Point mutations in an antibody Fv against a bacterial multi-ubiquitin domain-containing protein

Target, a multi-ubiquitin domain-containing protein from bacteria: MSNEKSNRPELFIDNERYDWDKDTITGSELRELGSLPDDVEIYWKEPGNPDFPVENDTVVNLTQHPGPDRFSTQSVGSQAGA

Starting Fv, numbered sequentially along each chain: VH: QVQLVQSGAEVKKPGASVKVSCKASGYTFTDSAMHWVRQAPGQGLEWMGFILLSNGDTKYAQNFQDRVTMTRDTSISTAYMELSRLRSDDTAVYYCARQGVIPVNNGMAYWGQGTTVTVSS VL: DIVMSQSPSSLSASVGDRVTITCKSSQSLSYRPNYDRLVAWYQQKPGKSPKLLIYWVSNLESGVPDRFSGSGSGTDFTLTISSLQPEDFATYYCQQSVGSSTFGQGTKLEIK

A model of the two together, with the target as the first chain:
Amino acid sequence: MSNEKSNRPELFIDNERYDWDKDTITGSELRELGSLPDDVEIYWKEPGNPDFPVENDTVVNLTQHPGPDRFSTQSVGSQAGA
Amino acid sequence: QVQLVQSGAEVKKPGASVKVSCKASGYTFTDSAMHWVRQAPGQGLEWMGFILLSNGDTKYAQNFQDRVTMTRDTSISTAYMELSRLRSDDTAVYYCARQGVIPVNNGMAYWGQGTTVTVSS
Amino acid sequence: DIVMSQSPSSLSASVGDRVTITCKSSQSLSYRPNYDRLVAWYQQKPGKSPKLLIYWVSNLESGVPDRFSGSGSGTDFTLTISSLQPEDFATYYCQQSVGSSTFGQGTKLEIK
């Protein structure tokens, strides 16, 4: 019996939809996928939990719950750097 | 179950290079970052950098930036760390380490057994 | 670079004791939401690879006994062993992973 996901995961960055072809994504891959500036911070959002910082080497498993994963960005006008 | 197996011990002269391998088994190789961490005798852990296994992107610690190269070969599930222009204070155990596959696990959950590199003058 | 300073450098304690190891960052990690949560703790026994104990400041890694706990924010982070066991003889390291990663210099814990 196959209960494997047959479709690619979808995810949202700042409410914009993206398709992704792997079960995991890193912060670096999110930046490339969303064409994100180097000076924004990425947060993984899950209802009922704190927003989790997604650094370049943070691995996010996109299969841990049934809905699409949601990410937000925060622009840092005075960011001290990455 | 993820398992990381590193290449064997190396003895090198100052000025040489060393390339340590780390072969992963278990789940999918490319869905993680691989970190390299070293430990000189009697000393603490020192982070050297990481490579993103899906695309090969790297980030190196500042004090290794001009001597270290991290690569991977996805066809054989193997990551590599090469350190050039060796000197005696590069004598250490070199570890590969990999994060757990969850959104908030910022820790290195899986470690290789370590590779002893001895640089003798 | 962020330096993580651990104290004490070494300590001896008896089975059953409560021990606390502290780690202090050279800069506040609270400059962005939840960045000061990117702190982990490791145990290393002689001749062995490090073992992850705690991530996200206070979350226990799978298989780690609940006598281990972590806390902290900003610059100050602690690892606590509530009732020391003979198998807890080891060196302990904190790690921050905001941007580049850095480890504390280690705390060697000896059982009397």

All structures and outcomes here are computed predictions, plausible but not verified by measurement.

Mutant 1. With light-chain S97D in place, the target is predicted to be engaged worse than by the starting Fv, which remains the running best. This CDR-L3 serine only grazes target E55, and with aspartate there the complex has no reliable pose. A likely cause is repulsion, since the new carboxylate would sit near an acidic target loop carrying E55 and D57.

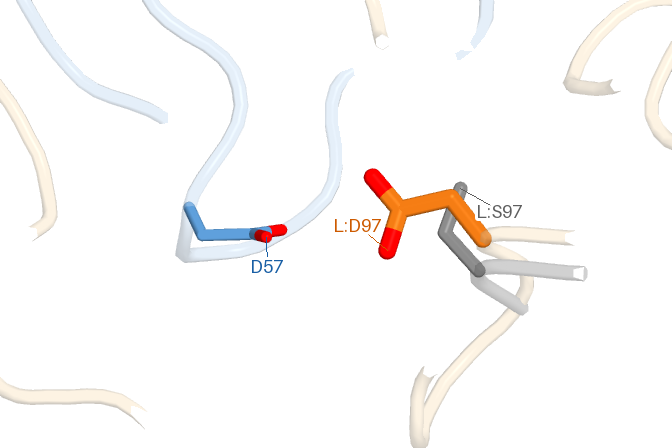
Light-chain S97D near target D57, with the old side chain in gray, the new one in orange and the target in blue. Here and below, any dashes link polar atoms that lie close in one sampled model; the text follows the consensus of the predictions, so the two can differ.

Mutant 2. Heavy-chain T30E gives a binder expected to bind about as strongly as the running best. Neither threonine nor glutamate holds a steady target contact from this CDR-H1 position, which may be why the swap matters little. Elsewhere, heavy-chain P103 loses its packing against target Q64. The mutation is not kept.

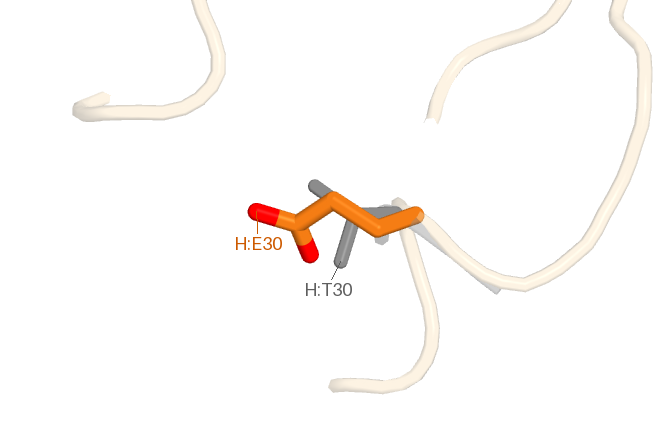
Heavy-chain T30E, with the old binder laid onto the new pose and no target residue close enough to draw.

Mutant 3. With heavy-chain I102L in place, the modelled binder appears to match the running best. The CDR-H3 isoleucine only brushes target V59 and Q64. Leucine packs against target W44, F52, T58 and V60 and forms backbone-to-backbone hydrogen bonds with V59 and N61, while heavy-chain V101 picks up target V60. The richer contacts do not translate into a better outcome, and I102 stays.

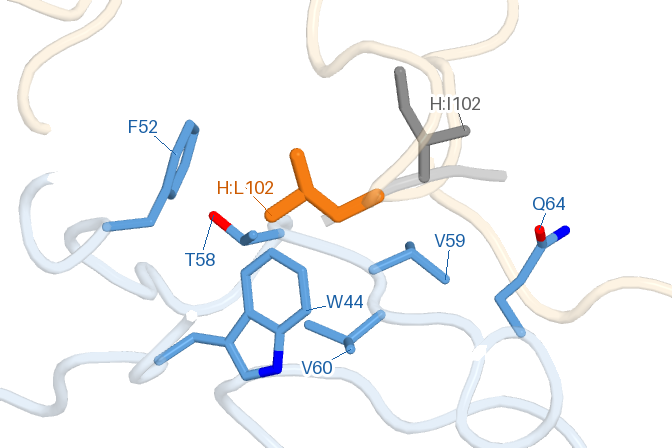
Heavy-chain I102L among target W44, F52, T58, V59, V60 and Q64.

Mutant 4. Heavy-chain G100P is flagged for a predicted loss of affinity. The glycine, in CDR-H3, makes marginal contact with target V59, and the proline mutant cannot be placed on the target with confidence. Glycine allows backbone angles that proline's ring forbids, so the loop probably loses a shape it needs. Glycine is retained.

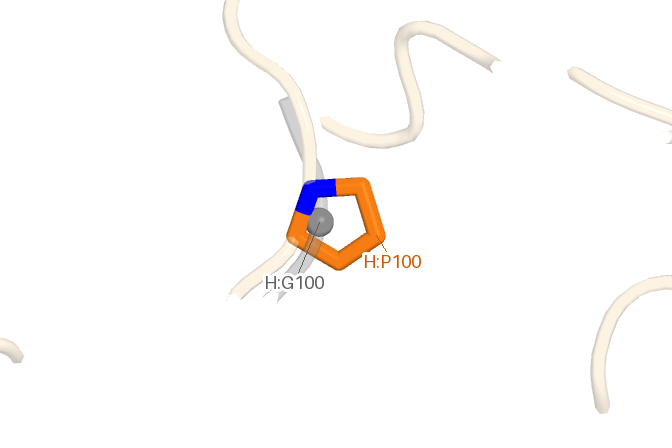
Heavy-chain G100P, with no target residue near enough to show.

Mutant 5. The calculations indicate that heavy-chain L52I favors complex formation with the target. In CDR-H2, leucine rests against target D57, and isoleucine keeps that contact while adding target S28. Hydrogen bonds also appear from heavy-chain N55 to target S28 and E32, and from the heavy-chain T30 backbone to target K22. Branching closer to the backbone may seat this loop better against the target helix. This becomes the running best.

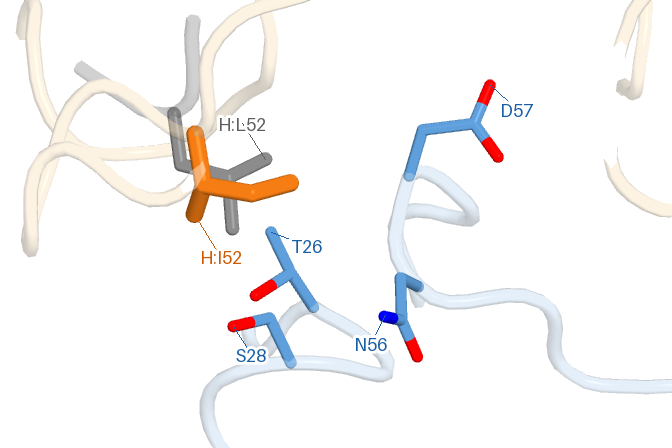
Heavy-chain L52I with target T26, S28, N56 and D57.

Mutant 6. Consider light-chain Y35R, which tends to leave predicted binding alone. The CDR-L1 tyrosine lies against target P53 and hydrogen-bonds to E55. Arginine still covers target P53, adds packing with E41 and forms salt bridges to E41 and E55, but light-chain W56 comes off target P53. The gains and losses may roughly cancel, and tyrosine stays.

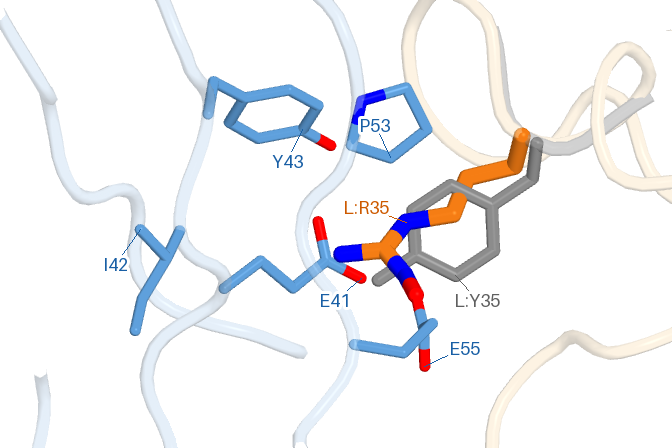
Light-chain Y35R with target E41, I42, Y43, P53 and E55.

Mutant 7. With light-chain V98L in place, computed engagement of the target is far worse than for the running best. Valine in CDR-L3 just reaches target E55, and leucine yields no trustworthy pose. Its neighbor, light-chain G99, hydrogen-bonds to target E55 through its backbone, so a longer side chain might disturb a useful loop shape. The mutation is dropped.

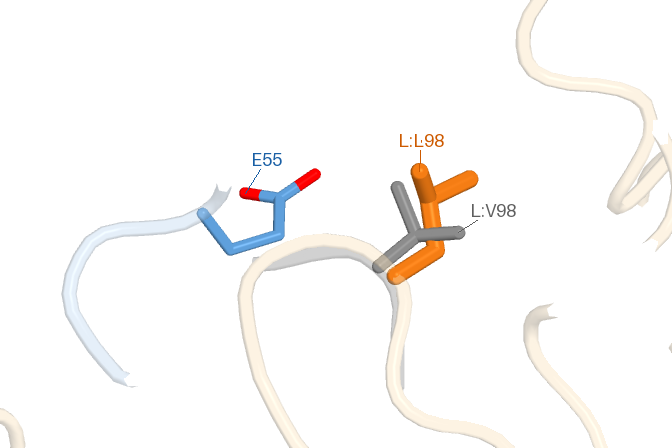
Light-chain V98L beside target E55.

Mutant 8. Heavy-chain S32K gives a binder predicted to bind far more weakly than the running best. The small CDR-H1 serine skims target V59, whereas the lysine mutant finds no convincing binding mode. There is plausibly too little room for a long side chain here, especially one bringing a charge next to a valine. Serine remains.

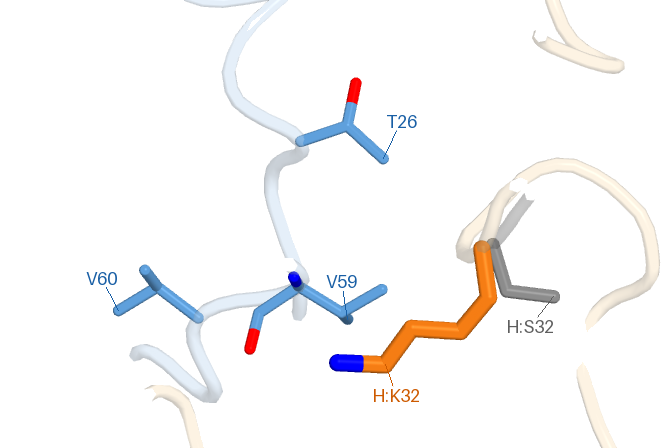
Heavy-chain S32K, with the mutant laid onto the earlier design's pose, near target T26, V59 and V60.

Mutant 9. With heavy-chain S54I in place, the modelled binder appears to underperform the running best. The CDR-H2 serine hydrogen-bonds to target E29, while isoleucine has no hydroxyl to offer and only grazes target K22, T24 and T26. Heavy-chain T30 also loses its backbone bond to target K22, and heavy-chain A33 and I52 lose their packing against target D57 and S28, respectively. The serine seems to help position this whole patch, and it stays.

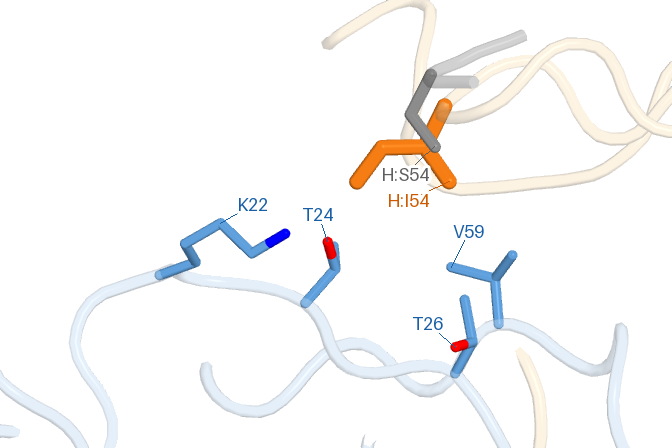
Heavy-chain S54I, with the old binder laid onto the new pose, near target K22, T24, T26 and V59.

Mutant 10. Heavy-chain V104E is flagged for a large predicted gain in affinity. Neither residue holds a steady target contact from this CDR-H3 position in this comparison, and the only addition is heavy-chain Q99 packing against target V59. That hardly explains so large a change. Perhaps a flexible polar residue suits the loop better than a branched hydrophobic one. V104E joins L52I in the running best.

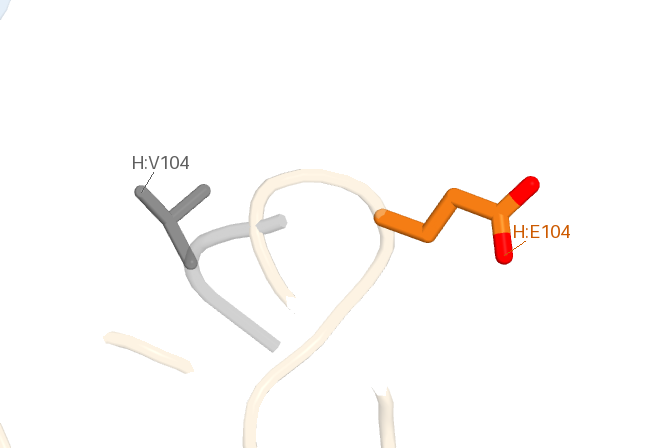
Heavy-chain V104E, with the old binder laid onto the new pose and no target residue within drawing range.

Mutant 11. The calculations indicate that light-chain Y35P strongly disfavors complex formation. Proline gives up the tyrosine's packing with target P53 and its hydrogen bond to E55. Light-chain P33 also loses its backbone bond to target Y43 and light-chain W56 leaves target P53, although light-chain R37 gains target F52. Since arginine is tolerated, the position probably needs reach, and proline may distort CDR-L1 as well. The running best is unchanged.

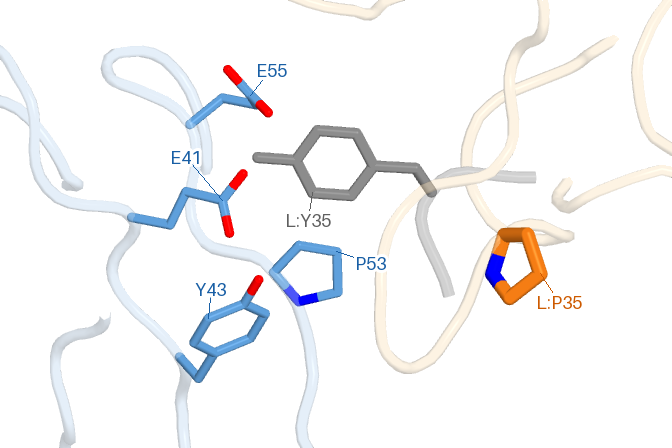
Light-chain Y35P with target E41, Y43, P53 and E55.

Mutant 12. Consider light-chain R32Y, which is expected to worsen binding greatly. The CDR-L1 arginine packs against target E41 and forms a salt bridge with it. Tyrosine touches target E41 and V76 but cannot pair charges. New packing of heavy-chain V101 with target V60 and light-chain Y35 with target Y43 does not compensate, which suggests that the salt bridge is what counts. Arginine is kept.

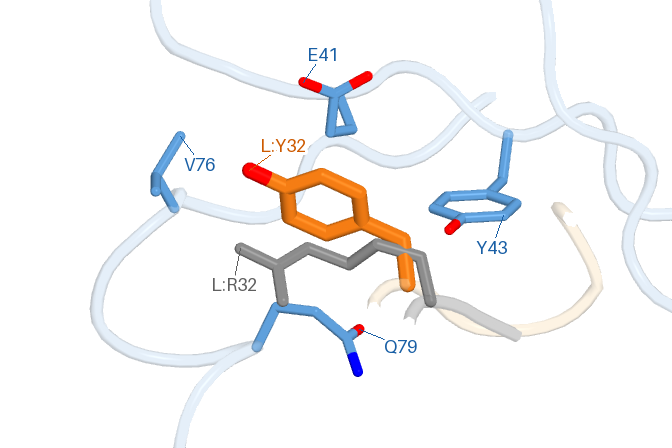
Light-chain R32Y with target E41, Y43, V76 and Q79.

Mutant 13. With heavy-chain S32L in place, the target is predicted to be engaged worse than by the running best. Leucine makes no steady contact where serine brushes target V59. Next door, heavy-chain D31 loses its backbone hydrogen bond to target T24, though light-chain R32 gains target V76. Both lysine and the uncharged leucine fare poorly, so bulk looks like the shared problem. Serine stays again.

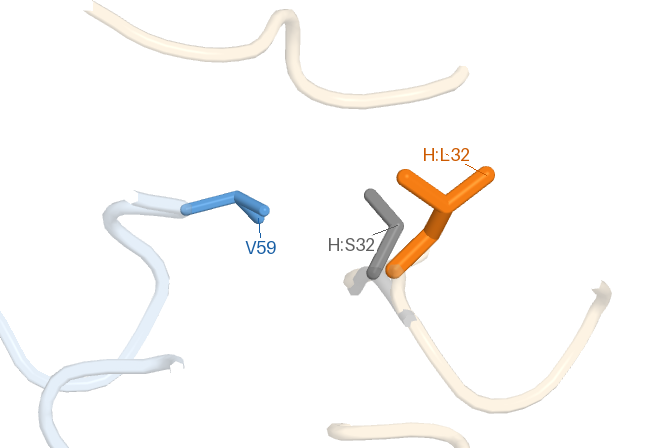
Heavy-chain S32L beside target V59.

Mutant 14. Heavy-chain P103R gives a binder computed to bind far more weakly than the running best. The CDR-H3 proline sits against target W44 and Q64, and arginine keeps W44 while forming a salt bridge with target E46. However, heavy-chain I102 loses its backbone pairing with target N61, heavy-chain Q99 leaves target V59, and heavy-chain D31 loses its backbone bond to target T24. Proline's rigidity probably keeps the loop aligned with the target strand, and it is retained.

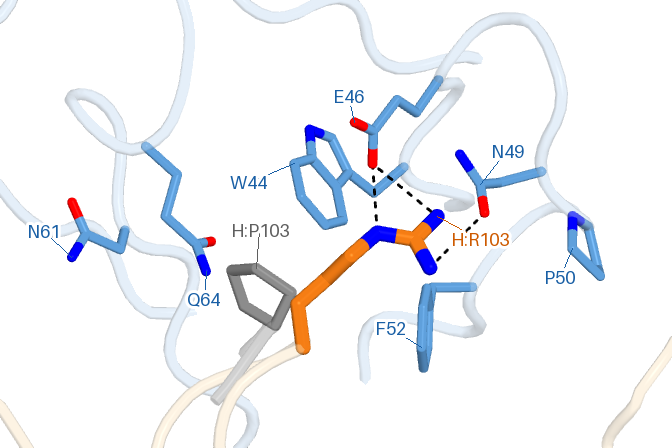
Heavy-chain P103R with target W44, E46, N49, P50, F52, N61 and Q64.

Mutant 15. With heavy-chain A109D in place, the modelled binder appears to outbind the running best. The position lies at the base of CDR-H3, where neither alanine nor aspartate steadily contacts the target. The only contact change is that light-chain Y35 loses its hydrogen bond to target E55, which does not explain a gain. An indirect effect on loop shape is possible. A109D is carried forward with L52I and V104E.

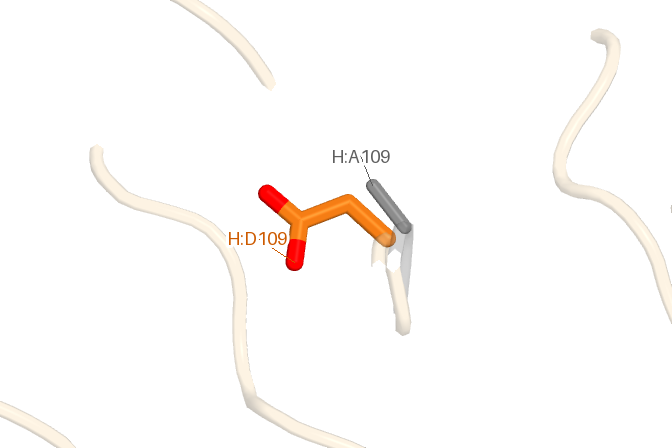
Heavy-chain A109D, with no target residue close enough to draw.

Mutant 16. Light-chain R32N is flagged for a large predicted loss of affinity. The packing and salt bridge with target E41 disappear, the pose shifts, and asparagine merely brushes target D14. Heavy-chain I102 and N106 both come off target F52, and light-chain P33 loses its backbone bond to target Y43. Together with the tyrosine result, this suggests that a long, positive side chain anchors CDR-L1. The mutation is discarded.

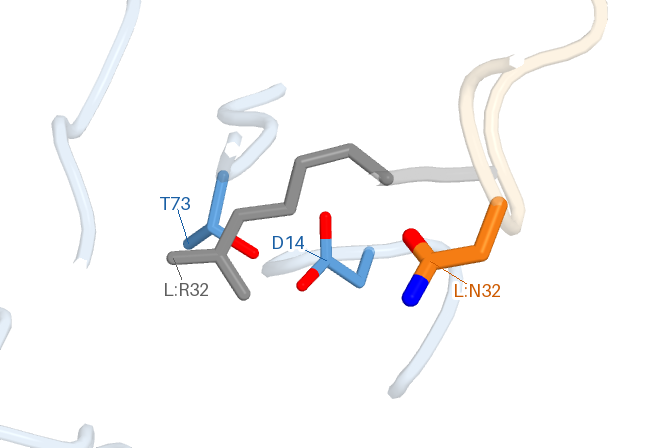
Light-chain R32N, with the old binder laid onto the new pose, near target D14 and T73.

Mutant 17. The calculations indicate that heavy-chain E104K is about neutral toward complex formation. In the running best, this CDR-H3 glutamate now hydrogen-bonds to target Q64. Lysine has no steady contact, and heavy-chain I102 loses its packing with target T58. Because reversing the charge matters so little, the gain from V104E probably comes from replacing valine with a flexible polar residue of either sign. Glutamate stays.

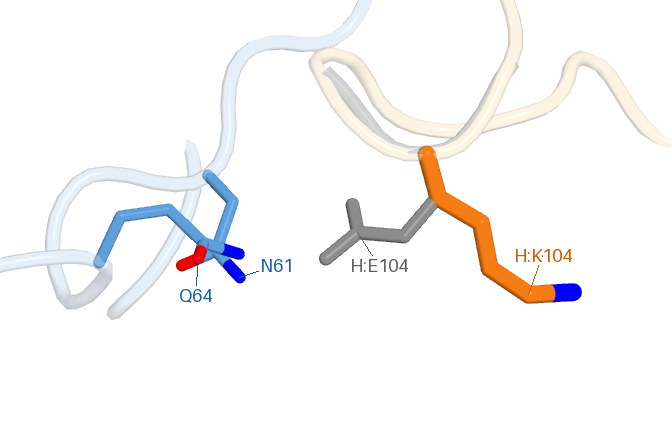
Heavy-chain E104K with target N61 and Q64.

The best design overall carries heavy-chain L52I/V104E/A109D, leaves the light chain unchanged, and is predicted to bind far better than the starting Fv: VH: QVQLVQSGAEVKKPGASVKVSCKASGYTFTDSAMHWVRQAPGQGLEWMGFIILSNGDTKYAQNFQDRVTMTRDTSISTAYMELSRLRSDDTAVYYCARQGVIPENNGMDYWGQGTTVTVSS VL: DIVMSQSPSSLSASVGDRVTITCKSSQSLSYRPNYDRLVAWYQQKPGKSPKLLIYWVSNLESGVPDRFSGSGSGTDFTLTISSLQPEDFATYYCQQSVGSSTFGQGTKLEIK

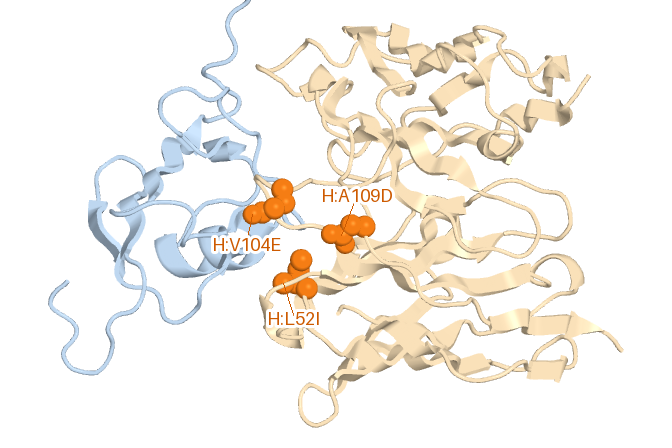
The whole final complex, with the target in pale blue, the binder in pale orange and the side chains that differ from the start as orange spheres.

The predictions favor a binder that lays CDR-H3 along target V59 to N61, with hydrophobic residues at heavy-chain 101 to 103. In the final model, heavy-chain I102 pairs its backbone with that strand and packs against target W44 and F52, and leucine serves about equally well. The loop does best with glycine at 100, proline at 103, a long polar residue at 104 and aspartate at 109, although contacts do not account for the last two preferences.

Around the target's S28, E29 and E32 helix and its D57, the predictions favor isoleucine at heavy-chain 52, supported by hydrogen-bonding side chains at heavy-chain H35, S54 and N55. Heavy-chain 32 is best kept small, beside the D31 that holds target T24. On the light chain, they favor arginine at 32 to pair with target E41, and tyrosine or arginine at 35 to cover target P53.

The models argue against bulk at heavy-chain 32, a hydrophobic replacement for heavy-chain S54, and proline at heavy-chain 100 or light-chain 35. They also disfavor aspartate at light-chain 97 and leucine at light-chain 98, both near target E55. Finally, avoid trading away light-chain R32 or heavy-chain P103, since predicted binding falls sharply even when the replacement makes new contacts.